# Fitting an antibody to a GIY-YIG nuclease family protein

This site, on a GIY-YIG nuclease family protein from Gammaproteobacteria, poses a mixed chemical problem: strands and helices present backbone groups, greasy side chains and charges of both signs close together. The binder is an antibody Fv with a heavy chain (HC) and a light chain (LC). Every structure and effect here comes from comparing computed predictions, not from measurement.

Target: MTRRKANQYFHVYILVSQSAESVVKVGKANNLSRTRSLARMGYAGRHDWSHIASFPMNSNHEALALESLVIAKLSNQGYKLPRMSWTNLINGKPSYADECFSCSAEHAITVANEMASLIEQHI

Starting design: VH: EVQLVESGGDLVKPGGSLKLSCAASGFTFKAFHMSWVRQTPDKRLEWVATIRNKGNKTYYPDTVKGRFTISRDNAKNTLYLQMSSLKSEDTAMYYCTRVFGLSVGFAGPFDYWGQGTSVTVSS VL: NIMMTQSPSSLAVSAGEKVTMNCKSSQSLLNEILDEDALAWYQQKPGQSPKLLIYWADKRHSGVPDRFTGSGSGTDFTLTISSVQTEDLAVYYCHQSLEADKITFGGGTKLEIK

The two are predicted to dock like this:
Amino acid sequence: MTRRKANQYFHVYILVSQSAESVVKVGKANNLSRTRSLARMGYAGRHDWSHIASFPMNSNHEALALESLVIAKLSNQGYKLPRMSWTNLINGKPSYADECFSCSAEHAITVANEMASLIEQHI
Amino acid sequence: EVQLVESGGDLVKPGGSLKLSCAASGFTFKAFHMSWVRQTPDKRLEWVATIRNKGNKTYYPDTVKGRFTISRDNAKNTLYLQMSSLKSEDTAMYYCTRVFGLSVGFAGPFDYWGQGTSVTVSS
Amino acid sequence: NIMMTQSPSSLAVSAGEKVTMNCKSSQSLLNEILDEDALAWYQQKPGQSPKLLIYWADKRHSGVPDRFTGSGSGTDFTLTISSVQTEDLAVYYCHQSLEADKITFGGGTKLEIK
């Protein structure tokens, strides 16, 4: 207990950007969500990322499993966007985005809920 | 398109009971948290109840706790509000609402509202 | 309970004017885990149900015109209409949802068009 990191919070998160065409990002975090950080960096060339779902998990392993299932399902449905190059506005360096999807926020929420239920059944 | 249609509003006497229903269509009902919000004659909005997508957790303000019960039937895409021990201050238009987003510990904004069903509690 | 205070209670403007209305909460609405301010704005036109305009303080809901802008953080929030249209006649409500068992609305701001 005395050496525990405070506030460990493993979760899968879903963000949406609606500045032009709706884009969804699926990600994983061990502590705080990265919504404002990703918006400040200009992740995937977008500055209006907003949080729409969070799925807390009991471990990093479960969070990775859920993230992988959601990404795989959305990709299989044909929503995965091509790898995008973008420039990180905080450090000026080029980067890539591979976890973006063209589906609606509503659809992403629905898929993530289904995948989370599958993990609960196998745990 | 998302549709929420409330029914069951009526004129009842103080101490009476009434059950409201909301038929949902145009979205995956079982993936979303749902709420009831009421609007009193002076046009104030008051949150009444929230139920999680799986129906395993409910939330109420102190003003209705113990008197109102929110429930859902995910097989029938229907949300319910059982009201008992009704008081004159329960007179309002009752709206069925969908919670936008799916995050543990957060109720989110209400992105779709029905047309409402009117409840009048009068001697 | 988190108290939500809206001001002004009503105002009247001519079409094309800029309108600003305010919402103040009795405590911070920042959800630090989600990194979002749990504040939304709704428009209710006469005879209609409320309609979501703004969520997370400054995010426009789908289909909401660009003239509607949400701003602010923490305890002080603003809804701005940059050029009021006649169809914007409505009551505007702010709403906080920081915790699932403590959801409150402001008293509303009535906007009239001269």
């Amino acid at each position: 207990m005395t050496r525990r990191k405070a506030n460990q919070y493993f979760h899968v998160y879903i963000l949406v950007s609606q500045s032009a065409e709706s884009v969804v990002k699926v990600g994983k975090a061990n502590n705080l969500s990265r919504t404002r950080s990703l918006a400040r960096m200009g992740y995937a060339g977008r500055h209006d990322w907003s949080h729409i779902a969070s799925f807390p998990m009991n471990s990093n392993h479960e969070a990775l499993a859920l993230e992988s299932l959601v990404i795989a399902k959305l990709s299989n449905q044909g929503y995965k966007l091509p790898r995008m190059s973008w420039t990180n506005l905080i450090n000026g360096k080029p980067s890539y985005a591979d976890e973006c999807f063209s589906c609606s926020a509503e659809h992403a929420i629905t898929v993530a809920n289904e995948m989370a239920s599958l993990i609960e059944q196998h745990i | 398109e998302v549709q929420l249609v409330e029914s069951g509003g009526d004129l009842v006497k103080p101490g009476g009971s009434l059950k409201l229903s909301c038929a949902a269509s145009g979205f995956t009902f079982k993936a979303f948290h749902m709420s009831w919000v009421r609007q009193t004659p002076d046009k104030r909005l008051e949150w009444v109840a929230t139920i999680r997508n799986k129906g395993n957790k409910t939330y109420y303000p102190d003003t209705v706790k113990g008197r109102f019960t929110i429930s859902r039937d995910n097989a029938k895409n229907t949300l319910y509000l059982q009201m008992s021990s009704l008081k004159s201050e329960d007179t309002a238009m009752y709206y069925c609402t969908r919670v936008f987003g799916l995050s543990v510990g957060f109720a989110g904004p209400f992105d779709y509202w029905g047309q409402g069903t009117s409840v009048t509690v009068s001697s | 309970n988190i108290m939500m205070t809206q001001s002004p209670s009503s105002l009247a403007v001519s079409a094309g004017e800029k309108v600003t209305m305010n919402c103040k909460s009795s405590q911070s609405l920042l959800n630090e885990i989600l990194d979002e301010d749990a504040l939304a704005w709704y428009q209710q036109k006469p005879g209609q149900s409320p309609k979501l305009l703004i969520y997370w303080a400054d995010k426009r809901h789908s289909g909401v015109p660009d003239r509607f802008t949400g701003s602010g953080s923490g305890t002080d929030f603003t809804l701005t209409i940059s050029s009021v249209q006649t169809e914007d006649l409505a009551v505007y409500y702010c709403h906080q949802s920081l915790e699932a068992d403590k959801i409150t609305f402001g008293g509303g701001t009535k906007l009239e068009i001269k």

Numbering is sequential along each chain, and residues without HC or LC belong to the target. Each step modifies the working design, the best so far, and is compared with it.

## LC E36H

Q: LC E36, in CDR-L1, rests against strand residue H51 and hydrogen-bonds to its backbone. Is the LC E36H variant a weaker or stronger partner?

A: Weaker, the prediction suggests. The histidine finds no steady contact and the pose shifts, probably because it cannot replace the carboxylate's hydrogen bond.

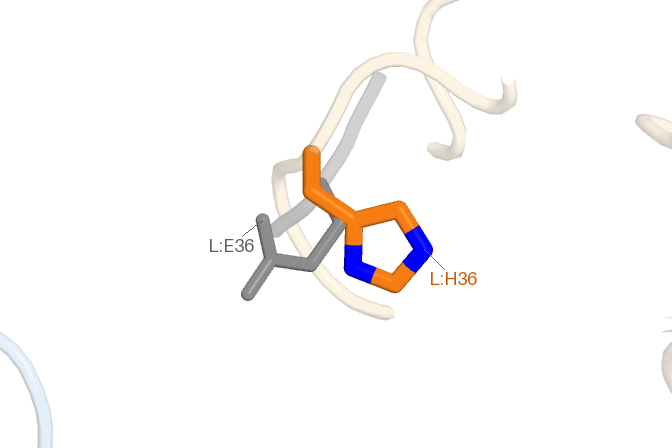
LC E36H, with the old binder overlaid on the new pose, shows the old side chain gray and the new orange; target residues, blue elsewhere, are too distant to draw. Throughout, dashed lines are the polar contacts of just the one model drawn; the discussion ignores those that don't recur across predictions.

## HC S103Y + LC D35T + LC E36L

Q: HC S103 (CDR-H3) and LC E36 hydrogen-bond to H51, while LC D35 forms a salt bridge with helix residue R36. Do these substitutions reduce affinity?

A: Yes, predicted affinity falls. The pose shifts, putting the tyrosine against A116, Q121 and I123 and both LC replacements near L32. Losing several polar anchors may explain it, though no single substitution can be blamed.

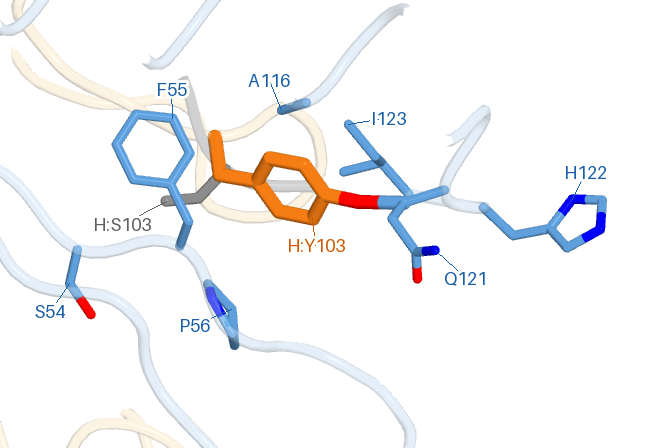
HC S103Y, with the old binder overlaid on the new pose, near A116, Q121 and I123.

## HC V104E + LC I33L + LC L34V

Q: HC V104 grazes S54. LC I33 contacts Y9 and L32 and pairs backbones with S33; LC L34 lies against H51. Does this trio push affinity up or down?

A: Neither direction, in the prediction, so the working design stays. The glutamate reaches P56 and the valine keeps H51, but LC L33 makes only glancing contacts. Gains and losses may cancel.

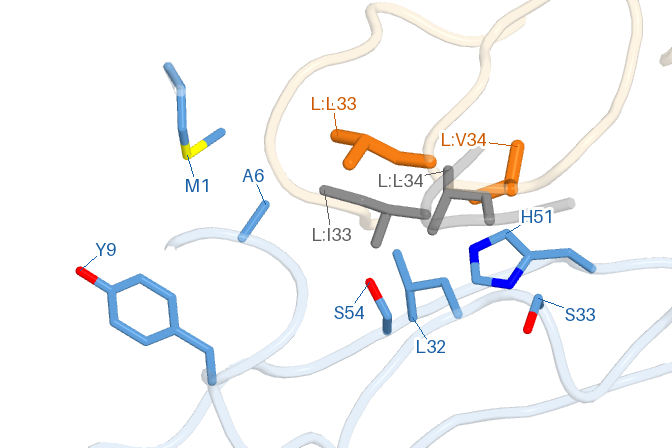
LC I33L + LC L34V near L32, S33 and H51.

## HC R98K + HC S103V + LC L30F

Q: HC R98 forms a salt bridge with helix residue E106, HC S103 hydrogen-bonds to H51, and LC L30 brushes R36. True or false: this variant binds less well than the working design.

A: True, as modelled. The lysine has no steady partner, the valine only skims S54, and the phenylalanine adds little. The two lost polar contacts are plausible causes, but are not separated here.

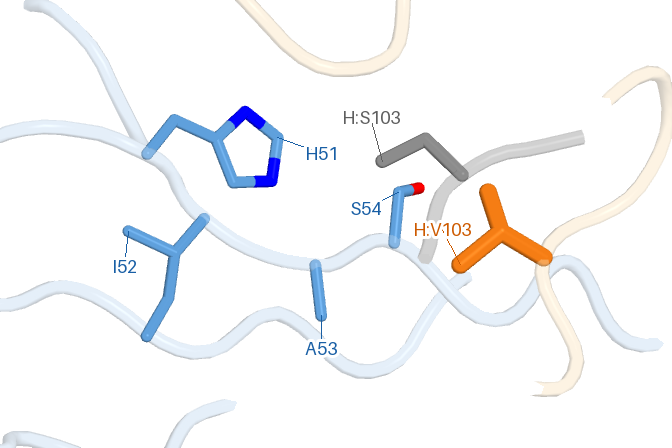
HC S103V beside H51, I52, A53 and S54.

## HC F32Y

Q: HC F32, in CDR-H1, sits against helix residues E106 and I109. Does HC F32Y make the binder stick better?

A: No, predicted binding is far worse, and no reliable pose emerges. Perhaps the snug site cannot accommodate an added hydroxyl.

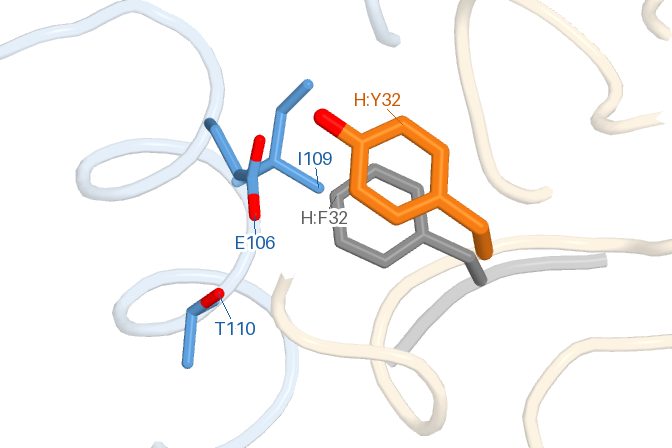
HC F32Y with E106, I109 and T110.

## HC L102V

Q: HC L102 pairs its backbone with I52 and S54 and nestles against F55, I109 and N113. What does HC L102V do to binding?

A: Nothing notable; predicted binding holds steady, and leucine stays. Valine loses the backbone bonds and N113 but retains F55 and I109, suggesting that this hydrophobic contact may suffice.

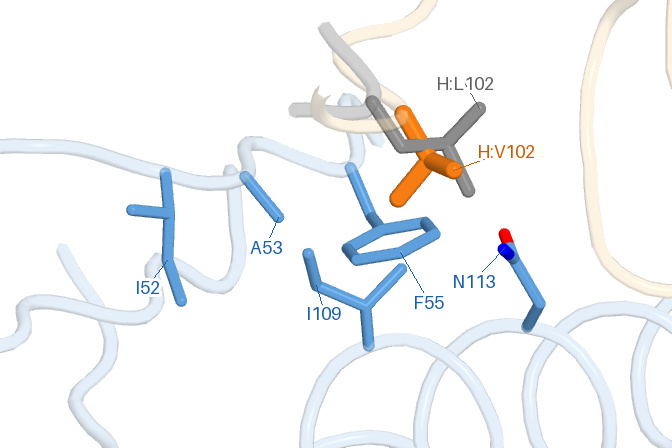
HC L102V among I52, F55, I109 and N113.

## HC A31S + HC G105L + LC L34V

Q: HC A31 touches helix residue T110, HC G105 has no steady contact, and LC L34 meets H51. Is this variant a weaker or stronger partner?

A: Stronger, by prediction, and all three carry forward. The serine meets N113, the leucine reaches M1, and the valine keeps H51. Nearby, HC F106 gains H51, and LC E36 takes over the R36 salt bridge from LC D35. Added packing may help, but this step cannot apportion credit.

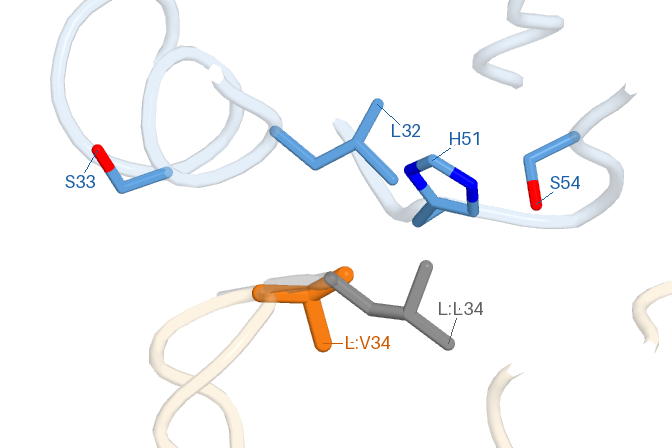
LC L34V near L32, S33, H51 and S54.

## HC F106Y

Q: HC F106, in CDR-H3, now leans on H51. Does HC F106Y reduce affinity?

A: Yes, computed affinity decreases. Tyrosine adds hydrogen bonds to H51 and the I52 backbone, but HC S103 loses S54 and HC L105 loses M1. Accommodating the hydroxyl may unsettle the loop.

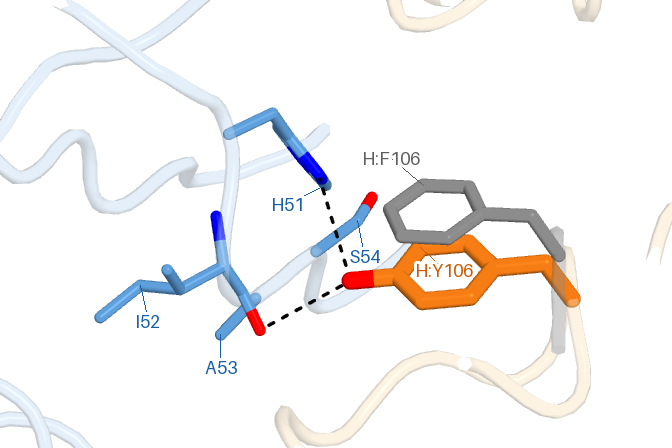
HC F106Y beside H51, I52, A53 and S54.

## LC E36Y

Q: LC E36 now pairs its charge with R36. Does LC E36Y push affinity up or down?

A: Sharply down in the prediction, with no trustworthy pose. Like histidine earlier, tyrosine replaces a flexible acid with a ring, suggesting that this polar spot favors the carboxylate.

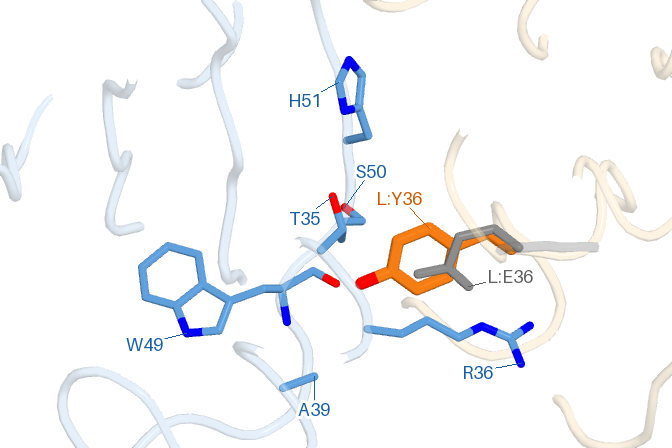
LC E36Y, overlaid on the earlier design's pose, near R36, W49, S50 and H51.

## LC S62E

Q: LC S62, in CDR-L2, lightly touches loop residue Q18. True or false: LC S62E binds less well than the working design.

A: True, it is predicted to bind less well. Glutamate also just grazes Q18, while distant CDR-H3 contacts with A105, S54 and M1 disappear. The local contacts do not explain this.

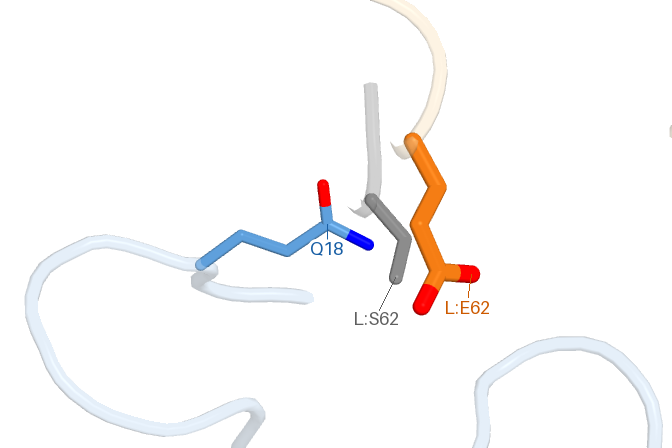
LC S62E beside Q18.

## LC D35Q

Q: LC D35 lies against R36 and hydrogen-bonds to it through its own backbone. Does LC D35Q make the binder stick better?

A: No, modelled binding worsens. Glutamine keeps the backbone bond but packs against S33 instead. A negative charge near R36 probably helps even without a steady salt bridge.

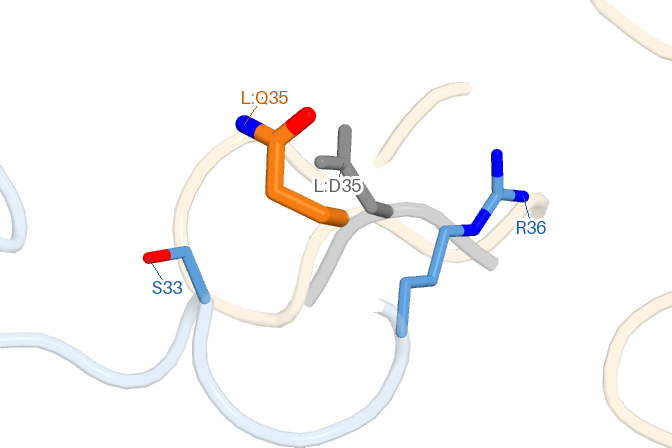
LC D35Q with S33 and R36.

## HC R98H

Q: HC R98, at the base of CDR-H3, still bridges to E106. What does HC R98H do to binding?

A: It weakens predicted binding. Histidine, like lysine before it, makes no lasting contact. Arginine's reach and broad charged tip seem suited to E106.

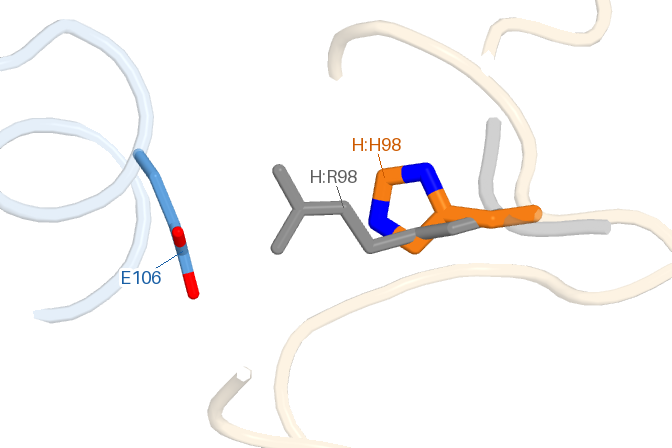
HC R98H with E106.

## HC S31A

Q: HC S31 rests against helix residue N113. Is the reversion HC S31A a weaker or stronger partner?

A: Weaker, according to the prediction, although alanine touches both T110 and N113. This isolates a contribution from serine, whose hydroxyl plausibly suits the amide of N113.

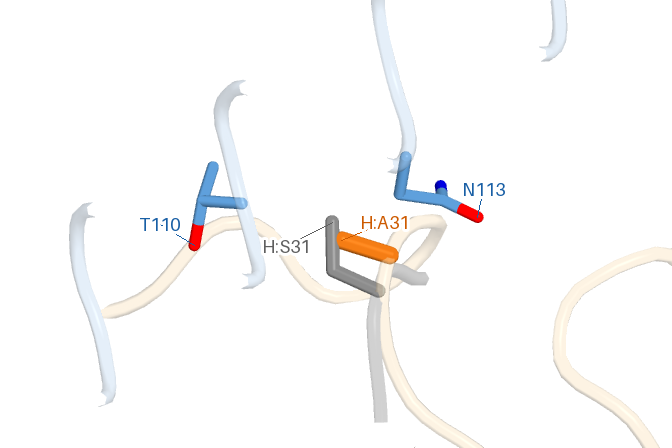
HC S31A with T110 and N113.

## LC I33L

Q: LC I33 now contacts R3, A6 and L32 and pairs backbones with S33. Does LC I33L alone reduce affinity?

A: No, predicted affinity increases, and leucine carries forward. It keeps R3, A6 and the S33 bond while losing L32, so the contacts do not explain the gain. Its earlier neutral outing involved other substitutions and a different working design.

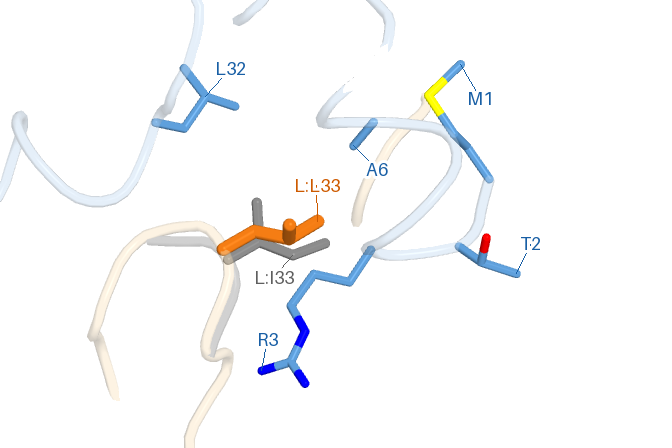
LC I33L near R3, A6 and L32.

## HC G108L

Q: HC G108, in CDR-H3, has no steady target contact. Does HC G108L push affinity up or down?

A: Up, as computed, and it is kept. Leucine settles against strand residue I52, while HC F106 gains I52 and A53 and HC L105 gains H11. It probably fills a hydrophobic gap and supports the loop.

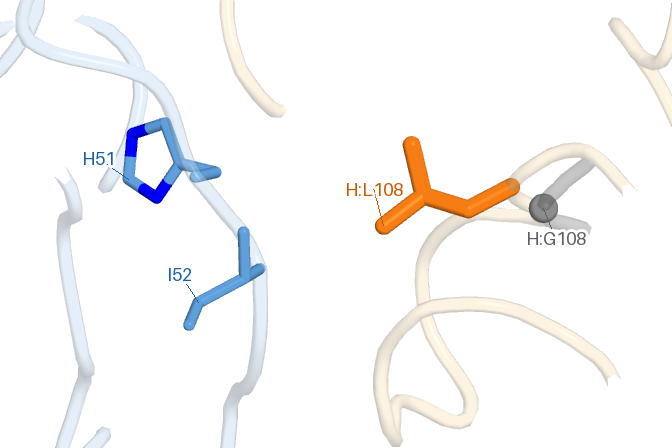
HC G108L beside H51 and I52.

## The final design

The best design carries HC A31S + HC G105L + HC G108L + LC I33L + LC L34V. It is predicted to bind far better than the start, with a confidently modelled interface.

Final design: VH: EVQLVESGGDLVKPGGSLKLSCAASGFTFKSFHMSWVRQTPDKRLEWVATIRNKGNKTYYPDTVKGRFTISRDNAKNTLYLQMSSLKSEDTAMYYCTRVFGLSVLFALPFDYWGQGTSVTVSS VL: NIMMTQSPSSLAVSAGEKVTMNCKSSQSLLNELVDEDALAWYQQKPGQSPKLLIYWADKRHSGVPDRFTGSGSGTDFTLTISSVQTEDLAVYYCHQSLEADKITFGGGTKLEIK

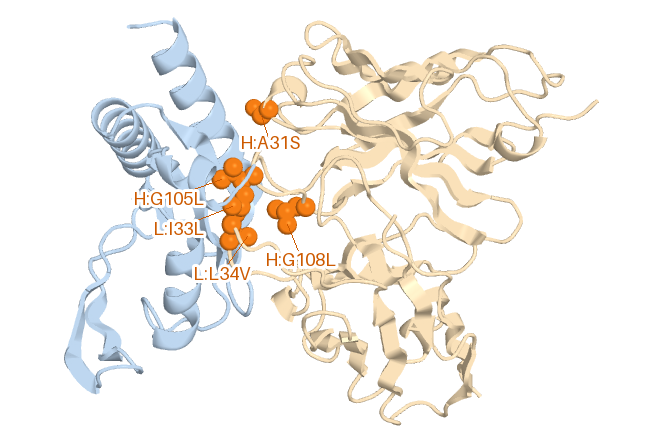
The final complex, with the target pale blue, the binder pale orange and side chains that differ from the start as orange spheres.

## What this target wants

The predictions favor hydrophobic CDR-H3 side chains along the strand from H51 to F55: phenylalanine at HC 106, leucine at HC 108, and leucine or valine at HC 102. HC F100 and HC L105 add packing, and HC S103 a hydrogen bond, though none was changed alone.

Along the helix from E106 to E120, they favor arginine at HC 98, phenylalanine at HC 32 and serine at HC 31, which hydrogen-bonds to N113 in the final model. HC N53 and HC K54 supply untested polar contacts with N113 and E120. In CDR-L1, they favor leucine at LC 33 and acids at LC 35 and LC 36, facing R36.

They disfavor removing those charges, placing a ring at LC 36 or glutamate at LC 62, and turning HC F32 or HC F106 into tyrosine, even where that adds hydrogen bonds.